# Substitutions in a minibinder against an Nmd3 N-terminal domain-containing protein

The target was an Nmd3 N-terminal domain-containing protein from the Patescibacteria group.

Target sequence: MRIAKSERQIKGKFRPRRPKSRKEEAEFGPGKIDILVCKKCGAFYWYKSWKARLSDYPELKQSKRIKFVSCPACQMIKDKKYEGEIILEAVPKDFKEDIENLAKNYGKRAIVADPMDRIIKITQEKEKIRILTTENQLAVRIAKKIKQSFGGEIKISYSHQEDVVRIRIKF

Starting binder: MEKLEELIKNVDNYDEEELKEQFKEVFKEIVKLDYEVEEIFELSGIKNLFFSLKDKGEAILQKIDDKIFLIEEDENGDSNIKQLK

Backbone model:
């Protein structure tokens, strides 16, 4: 059956680092610049998307015209902007480390698929954990994984004006 | 080149301040320029080491898996990618 149907529809519209909402549909003049390289994180823009691993693209071993830039994700982080926020409340002490590890591991896999799709920050206070992401759907996916593994009441709100998803999980 | 390979092979055995200093010395031997190491960055979940080098131009050195790439500007202002390993 079609589990990929809703994911395919989301991926087809949002291949997250290529949405039209980014001004990164960059105007590369033909033959002038072949790739952009982020001088902060090493991600590179080639053939319509940002990529994480140069080794996956052996065709780029040859001489290319390069421009060093700050990628959209690094610029977002510098500007202290985000599109996803998860707040976990009343977190049992026994869950805190496992929740943080789950989020970190999910973030690691997300970066490999799309280096613009990042966890910005995880902060912990006594019974609270706050997770910020560059992309709103990453926050949704992480929050759903947390609820699936640890429970809690989940509430999701979306501000169209801010383009921010705010998620609360109360234990 | 042997020092570079040794450092990269043992990169997890050094602390960050020691890494910056040792890589600076290795880069002087390989690049023949007196670059400063501005940043060492590891992409979360990928053991890629990125070194932003600055002084007479910009360069990035990347360790990606078992491969090493240098991305630099040449003396004509053109950038290129060179695989060192």
């Amino acid at each position: 059956m079609r589990i990929a149907k809703s994911e395919r529809q989301i991926k087809g519209k949002f291949r997250p680092r290529r949405p039209k909402s980014r001004k990164e549909e960059a105007e590369f003049g033909p033959g002038k610049i072949d790739i952009l390289v982020c001088k902060k994180c090493g991600a590179f823009y080639w053939y319509k998307s940002w990529k994480a691993r140069l080794s996956d693209y052996p065709e780029l071993k040859q001489s290319k015209r390069i421009k060093f830039v700050s990628c959209p994700a690094c610029q977002m982080i510098k500007d202290k902007k985000y599109e996803g926020e998860i707040i976990l409340e009343a977190v049992p002490k026994d869950f805190k480390e496992d929740i943080e590890n789950l989020a970190k591991n999910y973030g690691k896999r997300a970066i490999v698929a799309d280096p613009m799709d990042r966890i910005i920050k995880i902060t912990q206070e006594k019974e609270k954990i706050r997770i910020l992401t560059t992309e709103n759907q990453l926050a949704v996916r992480i929050a759903k994984k947390i609820k699936q593994s640890f429970g809690g009441e989940i509430k999701i709100s979306y501000s169209h004006q801010e383009d921010v998803v705010r998620i609360r999980i109360k234990f | 080149m042997e020092k570079l390979e040794e450092l990269i092979k043992n990169v997890d055995n050094y602390d960050e301040e020691e890494l910056k200093e040792q890589f600076k010395e290795v880069f002087k031997e390989i690049v023949k320029l007196d670059y400063e190491v501005e940043e060492i960055f590891e992409l979360s979940g990928i053991k890629n080491l990125f070194f932003s080098l600055k002084d007479k131009g910009e360069a990035i050195l990347q360790k990606i898996d078992d491969k090493i790439f240098l991305i630099e500007e040449d003396e004509n202002g053109d950038s290129n990618i060179k695989q060192l390993k």

All structures and binding outcomes here were computed, and none rests on an experimental measurement.

## The binder's strands and loops

Under S44R and I81Y, the binder substitutions in candidate 1, predicted affinity went down relative to the reference (the best design so far, initially the starting binder). Neither design docked convincingly, so contacts offered no explanation.

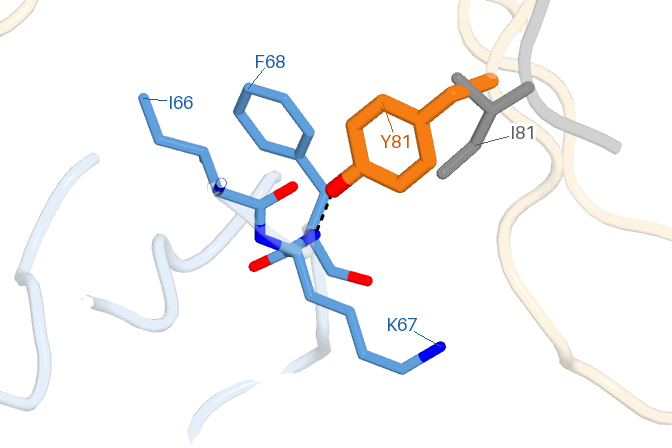
I81Y near target Ile66, Lys67 and Phe68, with the old side chain gray, the new one orange and target residues blue. Only one of the repeated predictions is pictured each time, with dashes for its possible hydrogen bonds; the text follows the consensus of the predictions, so the two can differ.

When Q62N and D65Q were introduced in candidate 2, modelled binding weakened. Shortening an amide in strand 3 and neutralizing a loop acid left the placement uncertain.

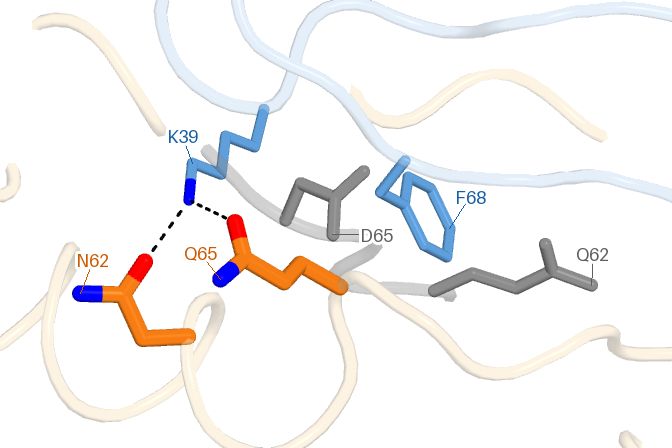
Q62N and D65Q with target Lys39 and Phe68.

For candidate 3, E39L with K67L, the prediction was a setback. Leucines replaced charged residues in strands 1 and 4, again without yielding a reliable complex.

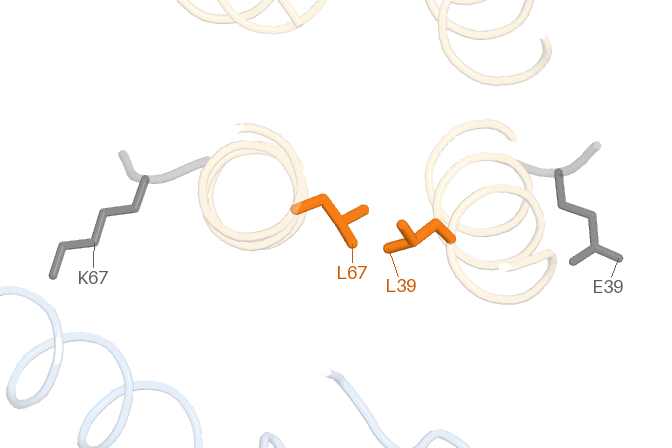
E39L and K67L, with no target residue near enough to draw.

Swapping in L43Y and I81Y made candidate 4 a weaker predicted binder. With tyrosines in strands 1 and 5, the binding mode was still unresolved, and the starting binder remained the reference.

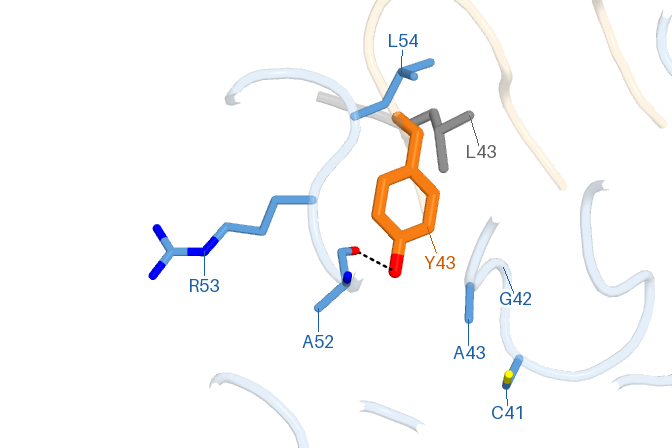
L43Y near target Cys41, Gly42, Arg53 and Leu54.

## The target surface around Val37 and Phe68

Under I71L and E72T, in candidate 5, predicted affinity rose, and this became the reference. A defined complex emerged in which Leu71, in strand 4, nestled against target Val37, Leu54, Ile66 and Phe68, while Thr72 grazed the last two. Leucine's shape may have suited this hydrophobic patch, although its effect was not isolated.

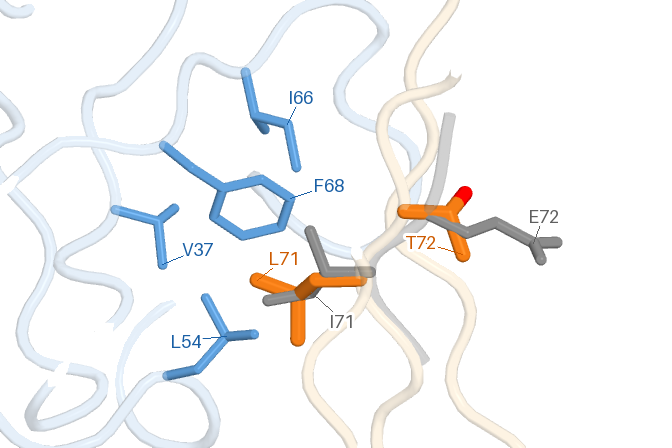
I71L and E72T with target Val37, Leu54, Ile66 and Phe68.

When candidate 6 introduced L71D and N80A, modelled binding weakened sharply. The complex lost its definition. Loop residue Asn80 had only brushed target Ser63 and Ile66, so the likelier cause was a carboxylate replacing Leu71 among nonpolar side chains.

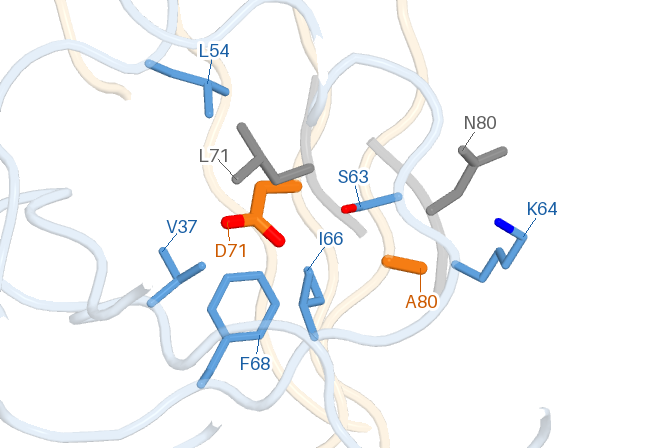
L71D and N80A with target Val37, Leu54, Ser63, Ile66 and Phe68.

For candidate 7, L43F with I60M, the prediction was an improvement, and both were carried forward. Phe43, in strand 1, kept leucine's contacts with target Cys41, Ile111 and Arg118. The flexible Met60, in strand 3, added target Val37 to Lys39 and Phe68. Binder Phe41, Phe50 and Ile81 gained packing, while Ser44 lost contacts and Leu71 left target Phe68. The benefit may have come from this broader resettling.

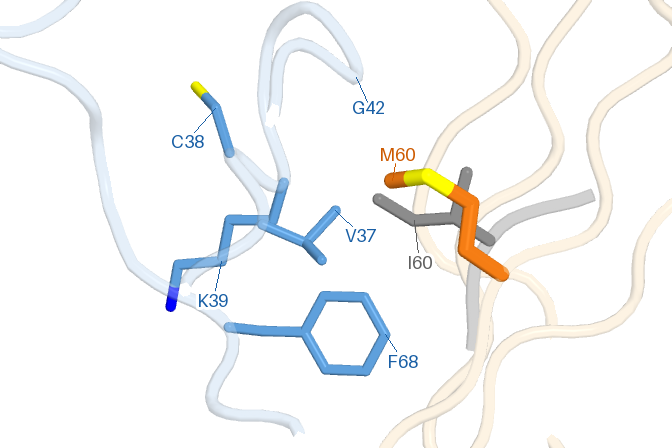
I60M with target Val37, Lys39 and Phe68.

## The target's 53–66 segment and the interface margins

Swapping in E16L and N80A left candidate 8 about equal to the reference in predicted binding, and neither was retained. Position 16, in helix 2, had no lasting target contact with either residue. Ala80 still grazed target Lys64 and Ile66, as asparagine had, and Phe43 picked up target Pro115. This tolerance supported attributing candidate 6's decline to Asp71.

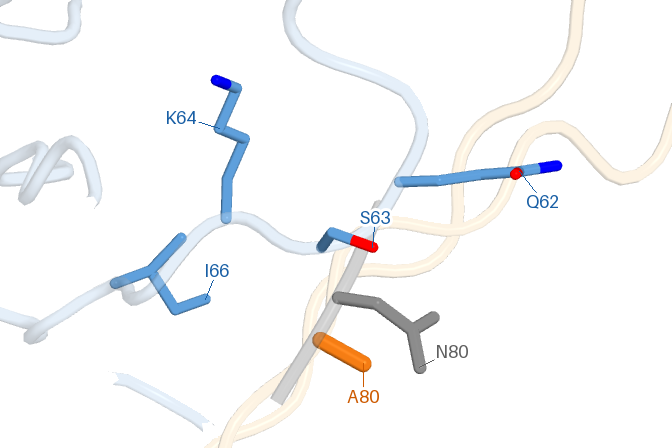
N80A beside target Gln62, Ser63, Lys64 and Ile66.

Under D65M and I81Y, in candidate 9, predicted affinity fell steeply. No dependable complex remained. Asp65 had formed a salt bridge with target Arg53, which methionine could not replace. Ile81 had lain against target Ile35, Leu54, Leu60 and Ile66, where tyrosine may have been too bulky.

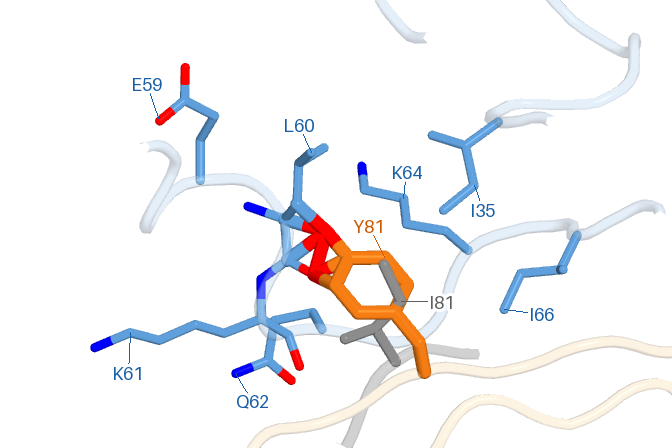
I81Y with target Ile35, Leu60, Lys61 and Ile66.

When E39M and I81R entered candidate 10, modelled binding became much weaker. Docking was again uncertain. The substitutions removed Glu39's salt bridge to target Lys40 and put a long, charged side chain at Ile81's hydrophobic site; either could have contributed.

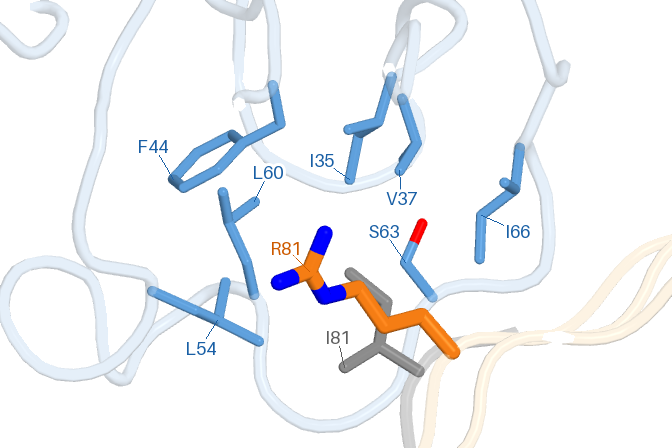
I81R with target Ile35, Val37, Leu54, Leu60 and Ile66.

For candidate 11, L53H with K67E, the prediction was a large improvement, making it the reference. Loop position 53 stayed without steady target contact, and position 67 only skimmed target Ser55 before and after. Ile81 gained target Lys61, while Glu39's salt bridge disappeared. These contacts did not explain the gain, although added negative charge might have complemented the lysine- and arginine-rich target.

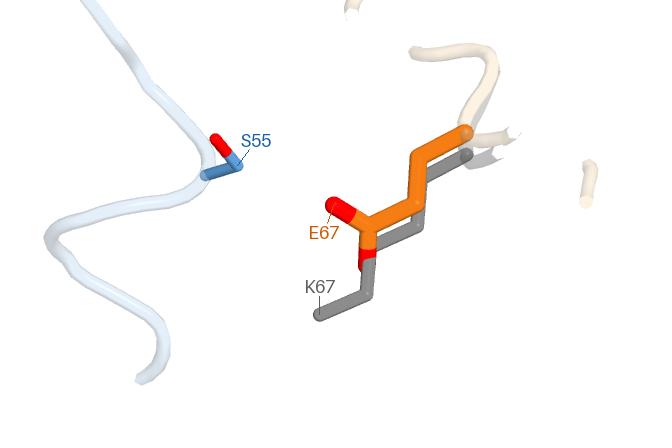
K67E beside target Ser55.

Swapping in E29D and N80Q left predicted binding essentially unchanged in candidate 12, which was not adopted. Helical position 29 had no persistent target contact in either form. In the current reference, Asn80 hydrogen-bonded to the backbone of target Ser63 and Arg65 and rested on Lys64 and Ile66. Gln80 made only glancing contacts, suggesting that those bonds were dispensable.

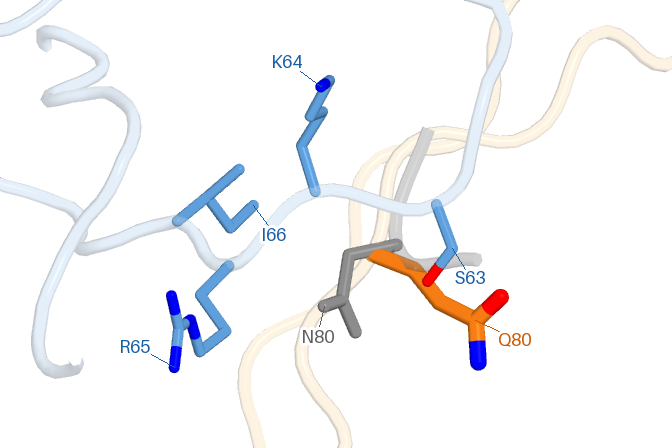
N80Q beside target Ser63, Lys64, Arg65 and Ile66.

## The target's 64–68 segment and Lys39

Under the loop substitutions E73K and E75K, in candidate 13, predicted affinity dropped. Lys73 still lay against target Phe68 and also reached Ile66, to which its hydrogen bond shifted from the Phe68 backbone. Position 75 stayed free of steady contacts. Glu39 and Met60 regained contacts, while Asn80 and Gln83 lost packing on target Lys64 and Lys61, respectively. Two charge reversals plausibly suited this basic surface poorly.

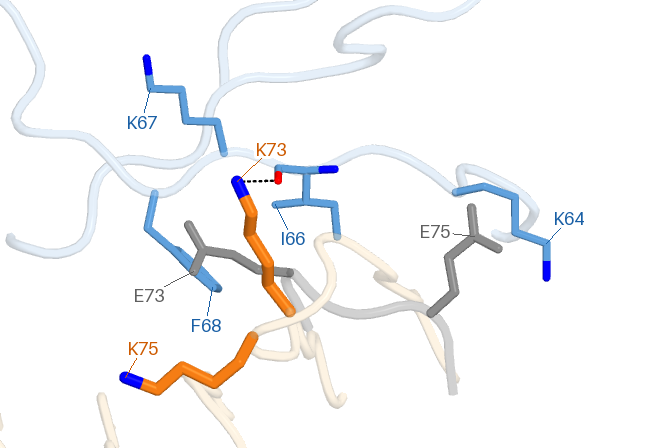
E73K and E75K with target Lys64, Ile66, Lys67 and Phe68.

When F50E and Q62T were introduced in candidate 14, modelled binding weakened greatly. Phe50, in strand 2, had pressed against target Lys39 and Phe68, whereas glutamate hardly reached Lys39. The shorter Thr62 lost glutamine's hydrogen bond to the backbone of target Gly42. Acidity evidently did not ensure a gain where packing and a hydrogen bond were given up.

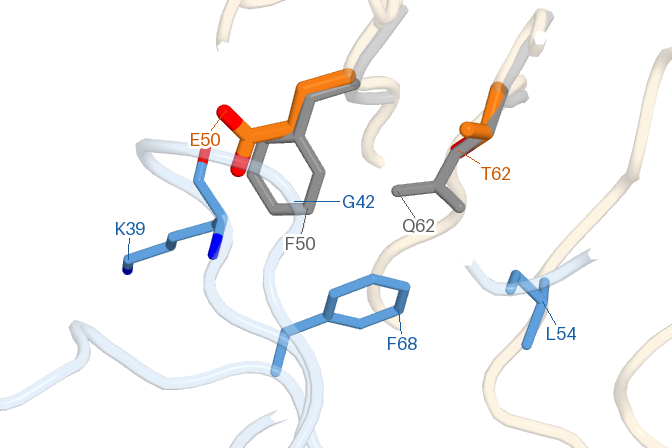
F50E and Q62T with target Lys39, Gly42, Leu54 and Phe68.

For candidate 15, F50W with D78E, the prediction was a neutral change, and the reference stood. Trp50 kept target Lys39 but lost Phe68, and Glu78 gave up a backbone hydrogen bond to target Lys64. An aromatic ring against the lysine therefore seemed sufficient at position 50.

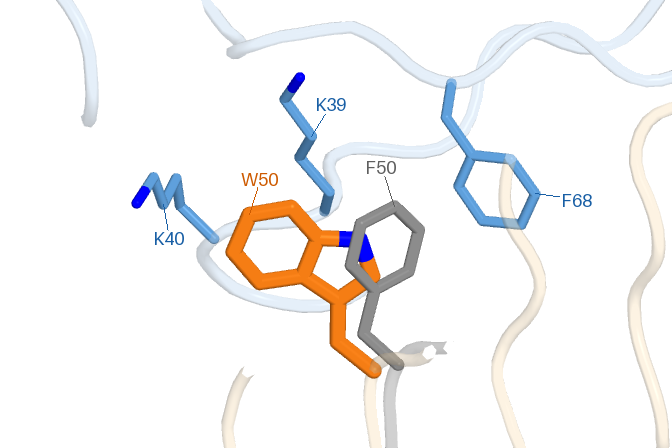
F50W with target Lys39, Lys40 and Phe68.

## The hydrophobic surfaces flanking target Leu54

Swapping in S79Y and I81H made candidate 16 a far weaker predicted binder. Tyr79 formed main-chain hydrogen bonds with target Arg65 and Ile66, where serine had only grazed the neighboring loop, and Asn80 gained one with target Lys64. His81 kept target Leu54, Leu60 and Lys61 but lost Ile66, and bonded to the backbone of Leu60 instead of Ser63. The extra hydrogen bonds apparently could not offset poorer nonpolar packing.

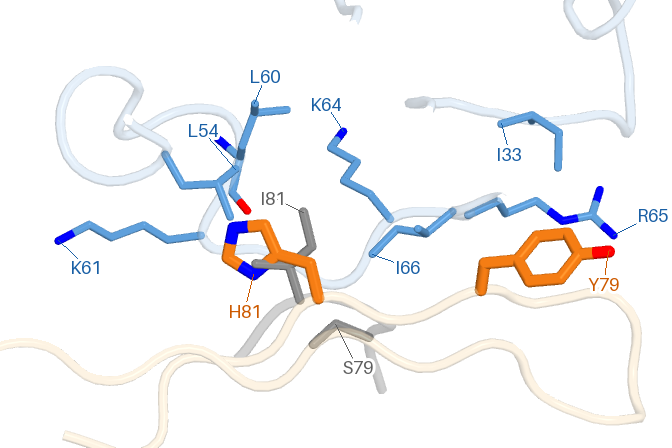
S79Y and I81H with target Leu54, Leu60, Lys61, Arg65 and Ile66.

Under M60E and F69M, in candidate 17, predicted affinity fell sharply. The binder no longer had a reliable placement. Met60 had covered target Lys39 and Phe68, and Phe69, in strand 4, had covered target Leu54 and Ser55. Burying a charge, losing the aromatic ring, or both could have been responsible.

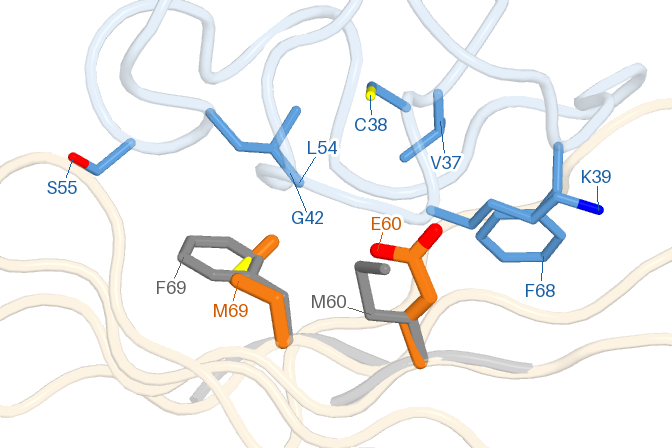
M60E and F69M with target Val37, Lys39, Leu54, Ser55 and Phe68.

## The complete interface

Candidate 11 was the best design overall, carrying L43F, L53H, I60M, K67E, I71L and E72T. It formed a well-defined modelled complex and was predicted to bind far better than the starting binder.

Final binder: MEKLEELIKNVDNYDEEELKEQFKEVFKEIVKLDYEVEEIFEFSGIKNLFFSHKDKGEAMLQKIDDEIFLLTEDENGDSNIKQLK

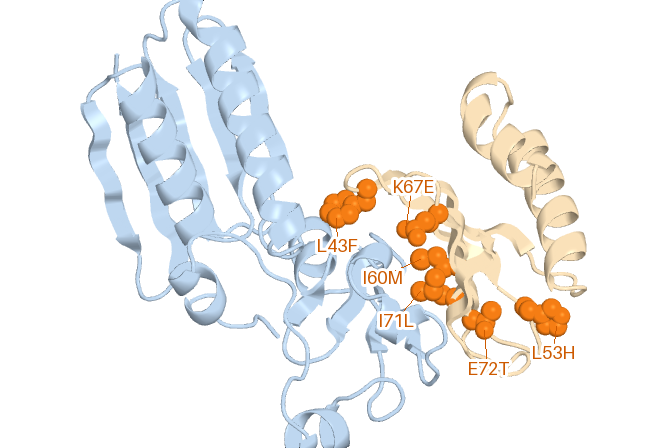
The final complex, with the target pale blue, the binder pale orange and side chains that differ from the start as orange spheres.

The predictions favored a hydrophobic sheet face on the binder. Aliphatic Leu71 and Ile81 covered target Val37, Leu54, Leu60 and Ile66, while Ile64 and Phe69 met target Leu54 and Ser55. Met60 and an aromatic residue at position 50 lay against target Lys39, with Met60 also on Phe68. Phe41 and Phe43 flanked target Cys41.

Around this core, the modelled interface favored acidic and hydrogen-bonding side chains: Glu58 paired with target Lys39, Asp65 with target Arg53, and Gln62 and Glu73 with the target backbone. Binder positions 16, 29, 78 and 80 tolerated the changes tried.

The predictions argued against charges at binder positions 50, 60 and 71, against tyrosine, arginine or histidine at 81, and against lysines replacing the acids at 73 and 75. Because substitutions always came in pairs, these single-position preferences remained inferences.